The surface this antibody was built to cover has two parts. One is the target's flexible N-terminal stretch, M1 to Q11, with a large aromatic residue, W9, in it. The other is a run of helices and a short loop from L54 to Q80, where greasy residues such as L54, P59 and L62 give way to the charged and polar K70, R74, S77 and Q80. The target is a DUF3263 domain-containing protein from a Tessaracoccus species.

Target sequence: MVGNGANDWGQLSAHDAAVLDFEDSWDRTSSPKDQAIMERFGCSSAAYYQRLNLLLDDPAALSYKPVLVKRLLRLRSQRQVARGSELLR

Starting antibody, heavy and light variable domains: VH: QVQLQQSGPEVVKPGASVKMSCKASGYTFTSYVMHWVRQKPGQGLDWIGYINPRSGKTDYDEKFKGKATLTSDTSTSTAYMELSSLRSEDTAVYYCARGLLPRSPRGPFDYWGQGTLVTVSS VL: DIVMTQSPDSLAVSLGERVTMNCKSSQSLYASKIKLNALAWYQQKPGQSPKLLIYWADLQASGVPDRFSGSGSGTDFTLTISSVQAEDVAVYYCQQFYSGFTFGGGTKLEIK

Predicted structure:
């Protein structure tokens, strides 16, 4: 039997929650985002966005920050059509 | 881009077995579960089971236990389904479909193969 | 098992019309711990495989035209096509993924 609605759908790690918090609070008029990512998480932008892209499909992420995750999912979908979204780099 | 390419149609006699394939490309094969779905002519959709290519774990809907066997080959990014002891009521299109949620058999199916028609006739 | 019932079985509409179709589950699909309804909608055009349109009841899948929207909660769900196009001729299936997987019987959409 594949799961039931009472089964745990997973939870976010502290790191994943911090990634979503960072995305939600990021101000485009601040310092360069790549620099802020390195300072905050100690990882390359490529690694950060790879993790973020996987996180957007995680129901725990959607549950934690539904408005943010829905917005980012729409931007990702628009990049597949129109190109140029920094979120999907 | 994600693609699931299924093997061609099969025509077999009652009592036979068939093994069909589903070759995945455009994503990391071991990061997503592969589901299988049956569609009888002119009818709706029935979930058969899944395989997790990373662990080899499988599970089946009760009515397909003993009928369907799911395997995979990570070196070729290919999932397989074998149907045994075929009867005329097994005539259907069989789809492979990728689970949307990474590393979980739960959730909806975001990409589907083109289907493999199996015709069982005497 | 969770039984999924779709209505109507079929409908025919003119190009540009707004279409709604319904999907009802025999028990609630609301996963309270994550506050999401485990329901998806698929489109199957003649001779083609199904294509995911909507999941978590109202979330559009990638590449799906904006005219497709989902709504509802608990046991009652609706797929809406705001302005039907010729390429929307298909059978539409709902699917629960709350516990196992069950599909509805489908709603066939035709153009008058």
């Amino acid at each position: 039997m594949v799961g039931n609605g009472a089964n745990d759908w997973g939870q976010l790690s502290a790191h994943d929650a911090a990634v979503l918090d960072f995305e939600d609070s990021w101000d485009r008029t601040s310092s360069p985002k790549d620099q802020a990512i390195m300072e905050r998480f100690g990882c390359s932008s490529a690694a950060y966005y790879q993790r973020l892209n996987l996180l957007l499909d995680d129901p725990a992420a959607l549950s934690y920050k539904p408005v943010l995750v829905k917005r980012l999912l729409r931007l990702r979908s628009q990049r597949q059509v129109a190109r140029g979204s920094e979120l999907l780099r | 881009q994600v693609q699931l390419q299924q093997s061609g149609p099969e025509v077999v006699k009652p009592g036979a077995s068939v093994k069909m394939s589903c070759k995945a490309s455009g994503y990391t094969f071991t990061s997503y579960v592969m589901h299988w779905v049956r569609q009888k002519p002119g009818q709706g959709l029935d979930w058969i089971g899944y395989i997790n290519p990373r662990s080899g774990k499988t599970d089946y809907d009760e009515k397909f236990k003993g009928k369907a066997t799911l395997t995979s080959d990570t070196s070729t990014s290919t999932a397989y389904m074998e149907l045994s002891s075929l009867r005329s009521e097994d005539t259907a299109v069989y789809y492979c479909a990728r689970g949307l949620l990474p590393r979980s058999p739960r959730g909806p199916f975001d990409y589907w193969g083109q289907g493999t028609l199996v015709t069982v006739s005497s | 098992d969770i039984v999924m019932t779709q209505s109507p079985d079929s409908l025919a509409v003119s190009l540009g019309e707004r279409v709604t179709m319904n999907c009802k589950s025999s028990q609630s699909l609301y996963a309270s711990k994550i506050k999401l309804n485990a329901l998806a909608w698929y489109q199957q055009k003649p001779g083609q495989s199904p294509k995911l349109l909507i999941y978590w009841a109202d979330l559009q899948a990638s590449g799906v035209p904006d005219r497709f929207s989902g709504s509802g909660s608990g046991t009652d769900f609706t797929l809406t096509i705001s302005s039907v196009q010729a390429e929307d001729v298909a059978v539409y299936y709902c699917q629960q993924f709350y516990s196992g997987f069950t599909f509805g019987g489908g709603t066939k959409l035709e153009i008058k």

Residues were numbered straight along each chain, not by an antibody scheme. Every structure and every verdict here came from computation; nothing was tested at the bench.

In the starting model, W9 sat among light-chain A31, I34, W56 and F97 and heavy-chain L101 and R106. Light-chain L36 and W56 covered P59 and L62. At the helical edge, light-chain D66 paired with R74, while light-chain S62 hydrogen-bonded to Q80. At the other end, heavy-chain W47, Y50 and P105 and light-chain F101 gathered around V2. Each variant carried one edit to the incumbent, the best design so far.

## Light-chain S62D

The first edit, S62D in CDR-L2, put a negative charge at the helical edge. The calculation neither favored nor disfavored it, and the incumbent stayed. S62 had hydrogen-bonded to Q80. D62 packed against Q80 instead and formed a salt bridge with the target's R76, while light-chain I34 lost its contact with S63. One charged pair replacing one hydrogen bond may simply have been an even trade.

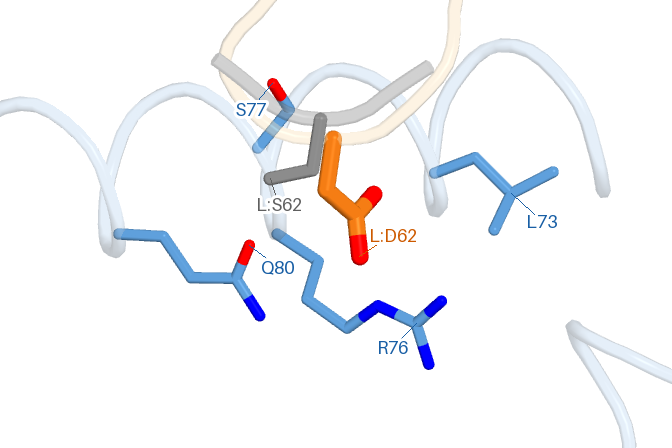
Light-chain S62D near target residues L73, R76, S77 and Q80, with the old side chain in gray, the new one in orange and the target's residues in blue. The close-ups each come from a single predicted structure, whose polar contacts are dashed; the discussion ignores those that don't recur across predictions.

## Heavy-chain L101F

In CDR-H3, L101F exchanged a branched greasy side chain for an aromatic one. It was expected to bind about as well as the incumbent, which was kept. L101 had touched both W9 and P59; F101 kept only P59. Both side chains are nonpolar, which probably explains why the swap was tolerated.

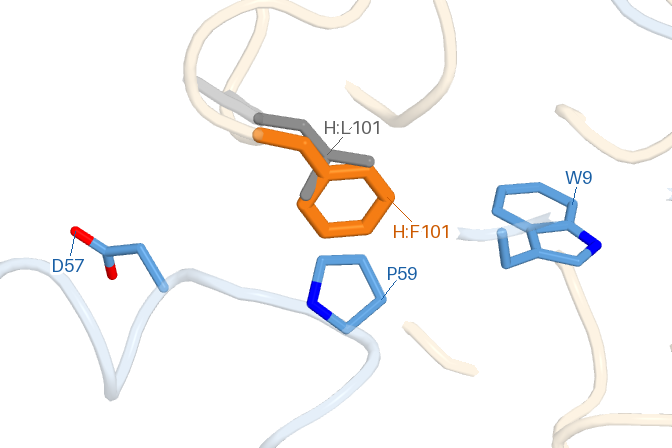
Heavy-chain L101F beside target residues W9, D57 and P59.

## Light-chain S99H

S99H, in CDR-L3, brought a bulkier ring to the N-terminal stretch. By the score it came out level, so nothing was carried forward. H99 kept the side-chain hydrogen bond to the backbone of G3 and added contacts with M1 and N4. Nearby, light-chain I34 exchanged S63 for P59. The contacts don't show why the extra reach earned nothing; the flexibility of the target's end is one possible reason.

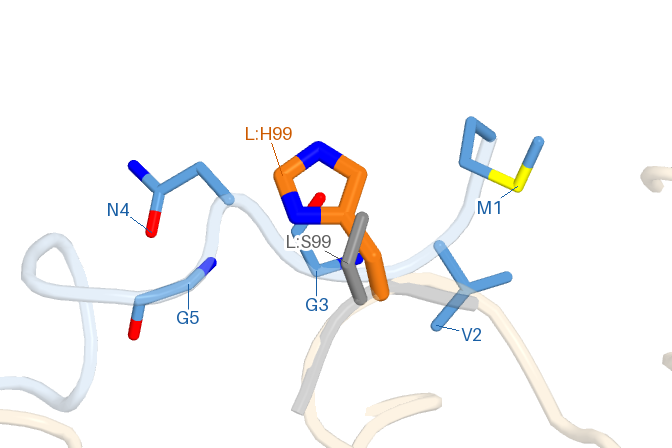
Light-chain S99H against target residues M1, V2, G3, N4 and G5.

## Light-chain K33Q

K33Q, in CDR-L1, removed a positive charge and left a neutral amide. This variant was predicted to bind better and became the incumbent. K33 had only grazed A6 and S63. The side chain of Q33 hydrogen-bonded to the backbone of D8, W9 and G10 and also lay against W9. The likely reason is that a neutral polar side chain suits a stretch of exposed backbone, where the lysine had found no firm partner. Light-chain I34 also moved its contact from S63 to P59.

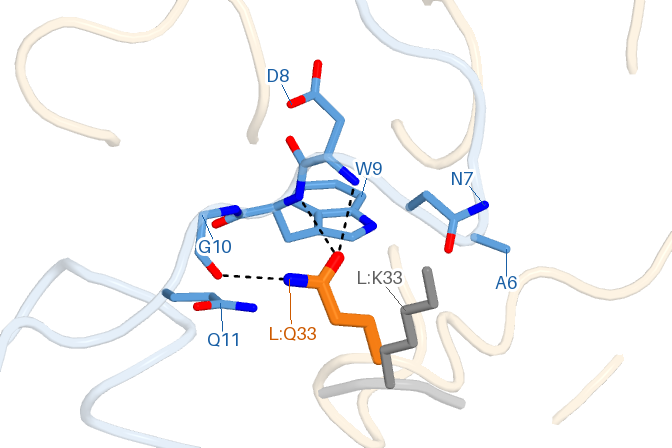
Light-chain K33Q along target residues A6, N7, D8, W9, G10 and Q11.

## Light-chain Q60L

With Q33 in place, the next edit was Q60L in CDR-L2, polar to greasy. It ranked level with the incumbent and was not adopted. Q60 had made only a glancing contact with the target's R74, and L60 made no steady contact at all. A position with so little to do probably had little to lose.

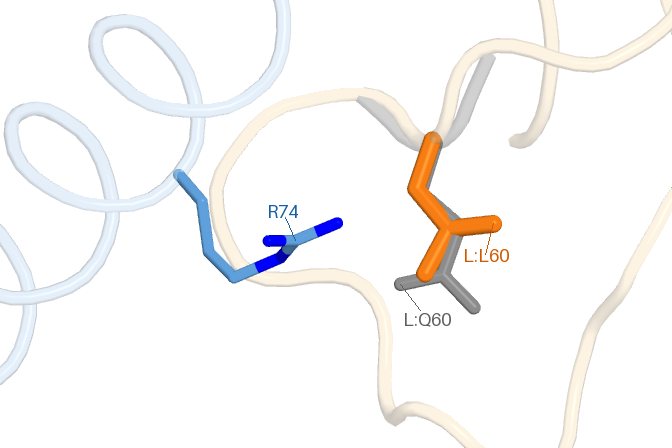
Light-chain Q60L near target residue R74.

## Heavy-chain S31T

S31T, in CDR-H1, added a single methyl group and kept the hydroxyl. The variant was superior by the score and replaced the incumbent, so T31 now joined Q33. S31 had made no steady contact, whereas T31 just reached L54. A little more nonpolar surface beside a leucine is plausible chemistry, but so slight a contact does not fully account for the gain.

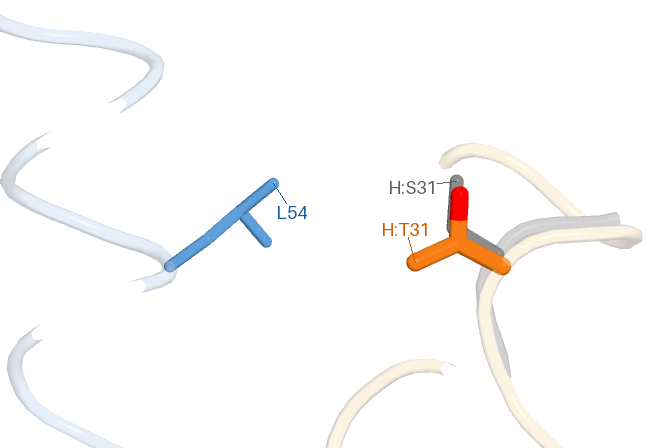
Heavy-chain S31T close to target residue L54.

## Heavy-chain D59N

D59N, in CDR-H2, took away a negative charge at nearly constant size. No real change was predicted, and the incumbent held. The side chain of D59 had hydrogen-bonded to the backbone of M1; N59 only brushed M1 and V2. Meanwhile light-chain S99 gained a hydrogen bond to the backbone of G3, which may have offset the loss.

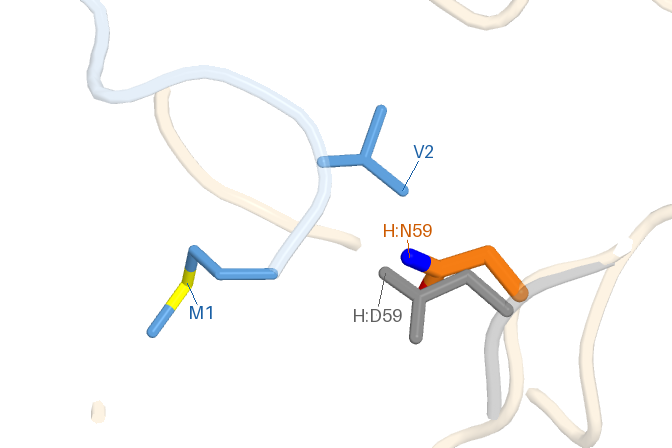
Heavy-chain D59N near target residues M1 and V2.

## Light-chain I34K

I34K placed a charged side chain in the middle of CDR-L1. It was strongly disfavored by the calculation, and the incumbent stood. I34 had packed against W9 and P59, with its backbone hydrogen-bonded to S63. K34 kept that backbone bond, touched W9, A60 and S63, and reached the backbone of G10. But Q33 lost its bonds to D8 and W9, and heavy-chain R106 lost its bond to N7. A plausible reading is that a positive charge sits poorly in a greasy pocket, and that its neighbors were disturbed as well.

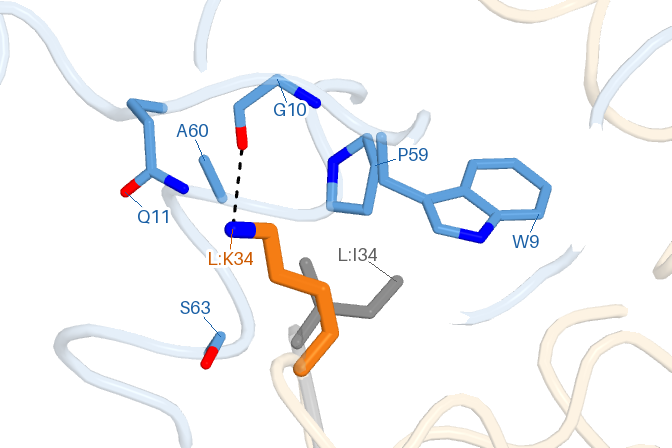
Light-chain I34K among target residues W9, G10, Q11, P59, A60 and S63.

## Heavy-chain Y32M

Y32M, in CDR-H1, replaced an aromatic ring with a flexible greasy chain. It was expected to be a weaker binder, so Y32 was retained. Y32 had touched L54 lightly; M32 made no steady contact. Heavy-chain L100 lost D57 and P102 lost L54, while light-chain D58 gained a salt bridge with K70 and S99 a bond to G3. The new polar contacts evidently did not make up for the change, perhaps because the ring helps support the contacts around it.

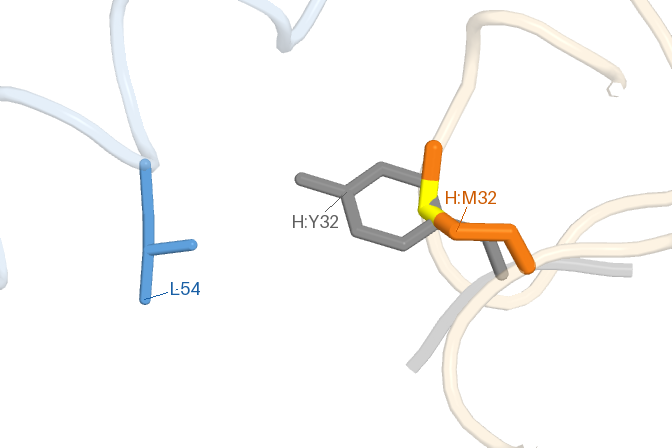
Heavy-chain Y32M near target residue L54.

## Heavy-chain G107N

At G107 in CDR-H3, asparagine replaced glycine. The variant was inferior by a large margin and was dropped. G107 had barely met W9, and N107 met nothing steadily. The wider pattern shifted: heavy-chain D59 lost M1 and P102 lost both L54 and D57, even as heavy-chain L101, light-chain L59 and light-chain Y98 gained contacts. Glycine has no side chain, so the added bulk may have disturbed the loop, though the contacts alone can't settle that.

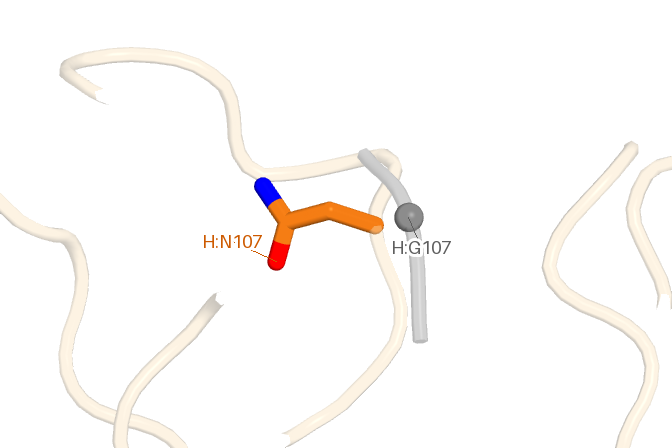
Heavy-chain G107N, with no target residue close enough to be drawn.

## Heavy-chain R103F

R103F, also in CDR-H3, turned a charged side chain into an aromatic one. The prediction showed no meaningful difference, and R103 remained. It had made only light contact with L54, and F103 made none that lasted. The arginine's small role there is probably why its loss mattered so little.

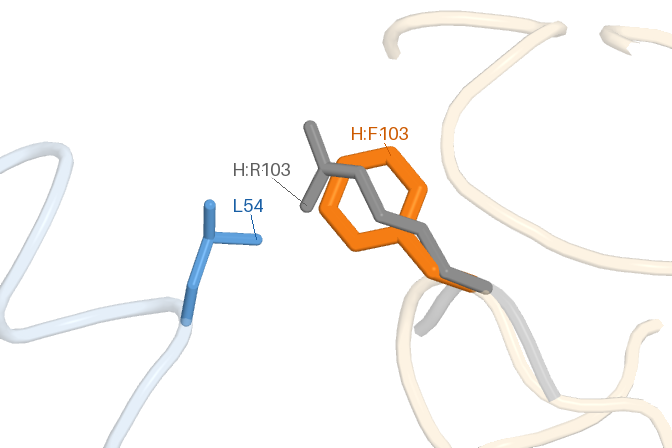
Heavy-chain R103F near target residue L54.

## Light-chain G100I

G100I, in CDR-L3, added a branched greasy side chain beside V2. It ranked on a par with the incumbent, which stayed unchanged. The backbone-to-backbone hydrogen bond between G100 and V2 disappeared, and I100 packed against V2 instead. Heavy-chain W47 and Y50 both lost their contacts with V2. Greasy contact with V2 may have paid for what was given up.

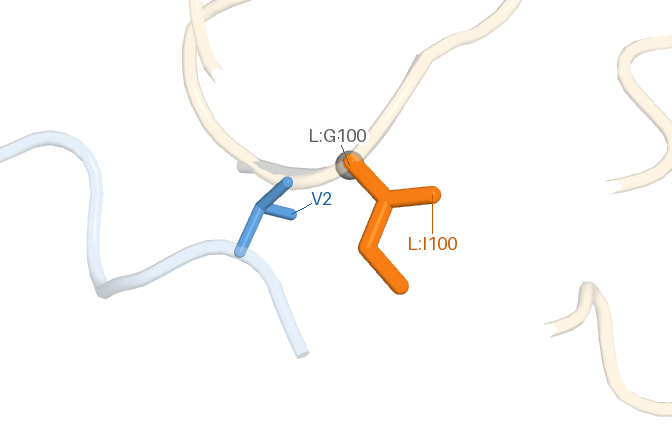
Light-chain G100I against target residue V2.

## Light-chain Y98W

Y98W enlarged an aromatic side chain in CDR-L3. The calculation again called it even, and Y98 was kept. Y98 had packed on G5 and shared a backbone-to-backbone hydrogen bond with it. W98 spread over G5, A6, N7 and W9 but lost that bond, and Q33 lost its bond to D8 and its packing on W9. Wider aromatic contact seems to have come at the expense of polar contacts.

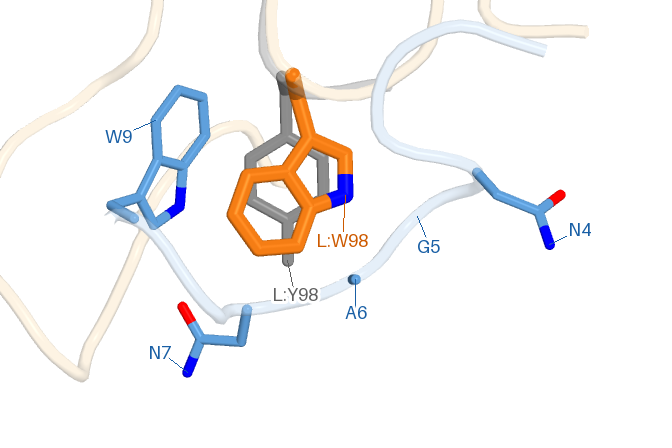
Light-chain Y98W over target residues N4, G5, A6, N7 and W9.

## Light-chain G100R

Back at G100, the edit this time was arginine, long and positively charged. This variant was predicted to bind worse, and the glycine stayed. As with isoleucine, the backbone bond to V2 was lost, but R100 merely skimmed G3. Heavy-chain W47 also lost V2, and D59 lost M1. Unlike isoleucine, arginine offered no greasy contact with V2 in return, which may be the difference between the two.

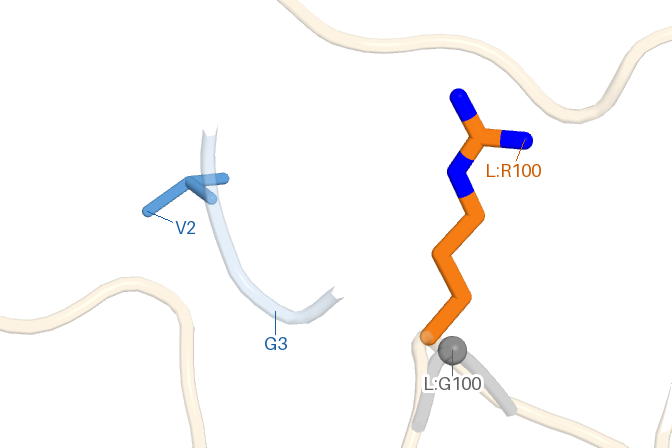
Light-chain G100R near target residues V2 and G3.

## Heavy-chain Y32T

Y32T tried a small polar side chain where methionine had been tried before. It too was disfavored by the calculation, leaving the incumbent in place. The light touch on L54 vanished again, although heavy-chain R103 gained a salt bridge with the target's D58. Neither replacement was aromatic, so the ring itself may be what this position needs.

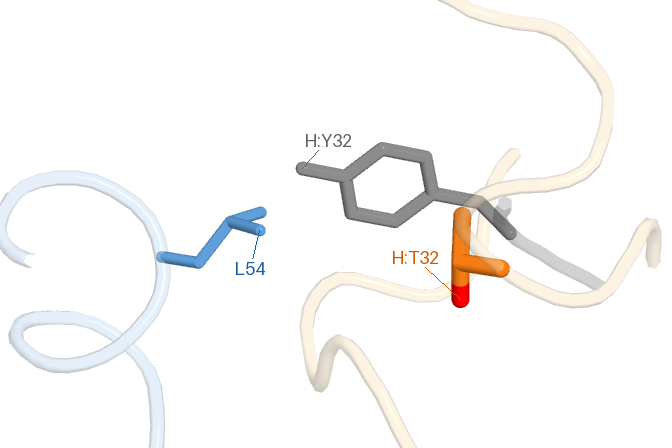
Heavy-chain Y32T near target residue L54.

## Light-chain K35R

K35R, in CDR-L1, kept the positive charge and changed the shape of the group carrying it. It was expected to bind neither better nor worse, and K35 stayed. K35 had only brushed S63, while R35 hydrogen-bonded to both its side chain and its backbone. Why those bonds brought no predicted gain is not clear from the contacts.

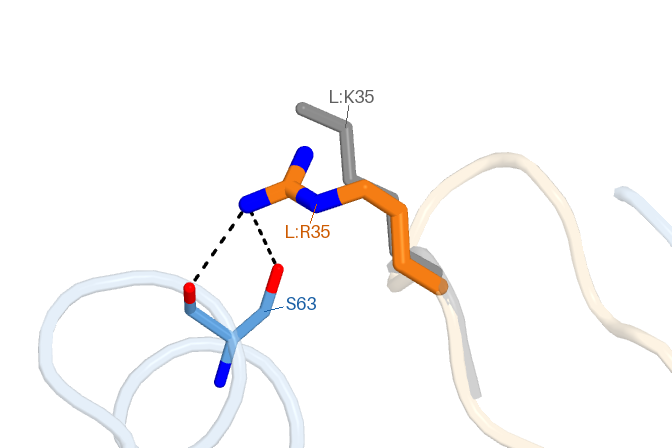
Light-chain K35R beside target residue S63.

## Where the design ended up

The last incumbent was the starting antibody with two edits, light-chain K33Q and heavy-chain S31T. Together they made it a far stronger predicted binder than the start.

Final antibody, heavy and light variable domains: VH: QVQLQQSGPEVVKPGASVKMSCKASGYTFTTYVMHWVRQKPGQGLDWIGYINPRSGKTDYDEKFKGKATLTSDTSTSTAYMELSSLRSEDTAVYYCARGLLPRSPRGPFDYWGQGTLVTVSS VL: DIVMTQSPDSLAVSLGERVTMNCKSSQSLYASQIKLNALAWYQQKPGQSPKLLIYWADLQASGVPDRFSGSGSGTDFTLTISSVQAEDVAVYYCQQFYSGFTFGGGTKLEIK

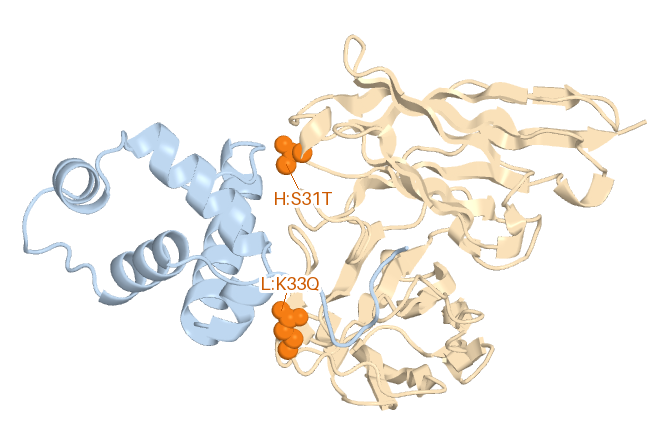
The whole final complex, with the target in pale blue, the binder in pale orange and the side chains that differ from the start as orange spheres.

## What this target wants from a binder

The predictions favor a greasy, partly aromatic surface around W9, P59 and L62, built here from light-chain A31, I34, L36, W56 and F97. Position 34 should stay nonpolar, since lysine there was heavily penalized. Beside it, at light-chain 33, a neutral side chain that can hydrogen-bond to the backbone of D8, W9 and G10 was preferred to lysine.

Near L54, the predictions favor keeping the tyrosine at heavy-chain 32 and threonine over serine at 31, though the contacts explain the threonine only weakly. Heavy-chain G107 is best left alone: asparagine, the only replacement tried, cost a great deal. At light-chain 100, beside V2, glycine or a greasy residue was acceptable, but arginine was not.

Elsewhere there was room to move. At light-chain 62, serine and aspartate did equally well near the helical edge, and heavy-chain 101 accepted either leucine or phenylalanine. New hydrogen bonds or salt bridges did not by themselves improve the prediction, so an added contact is best weighed against what its neighbors lose.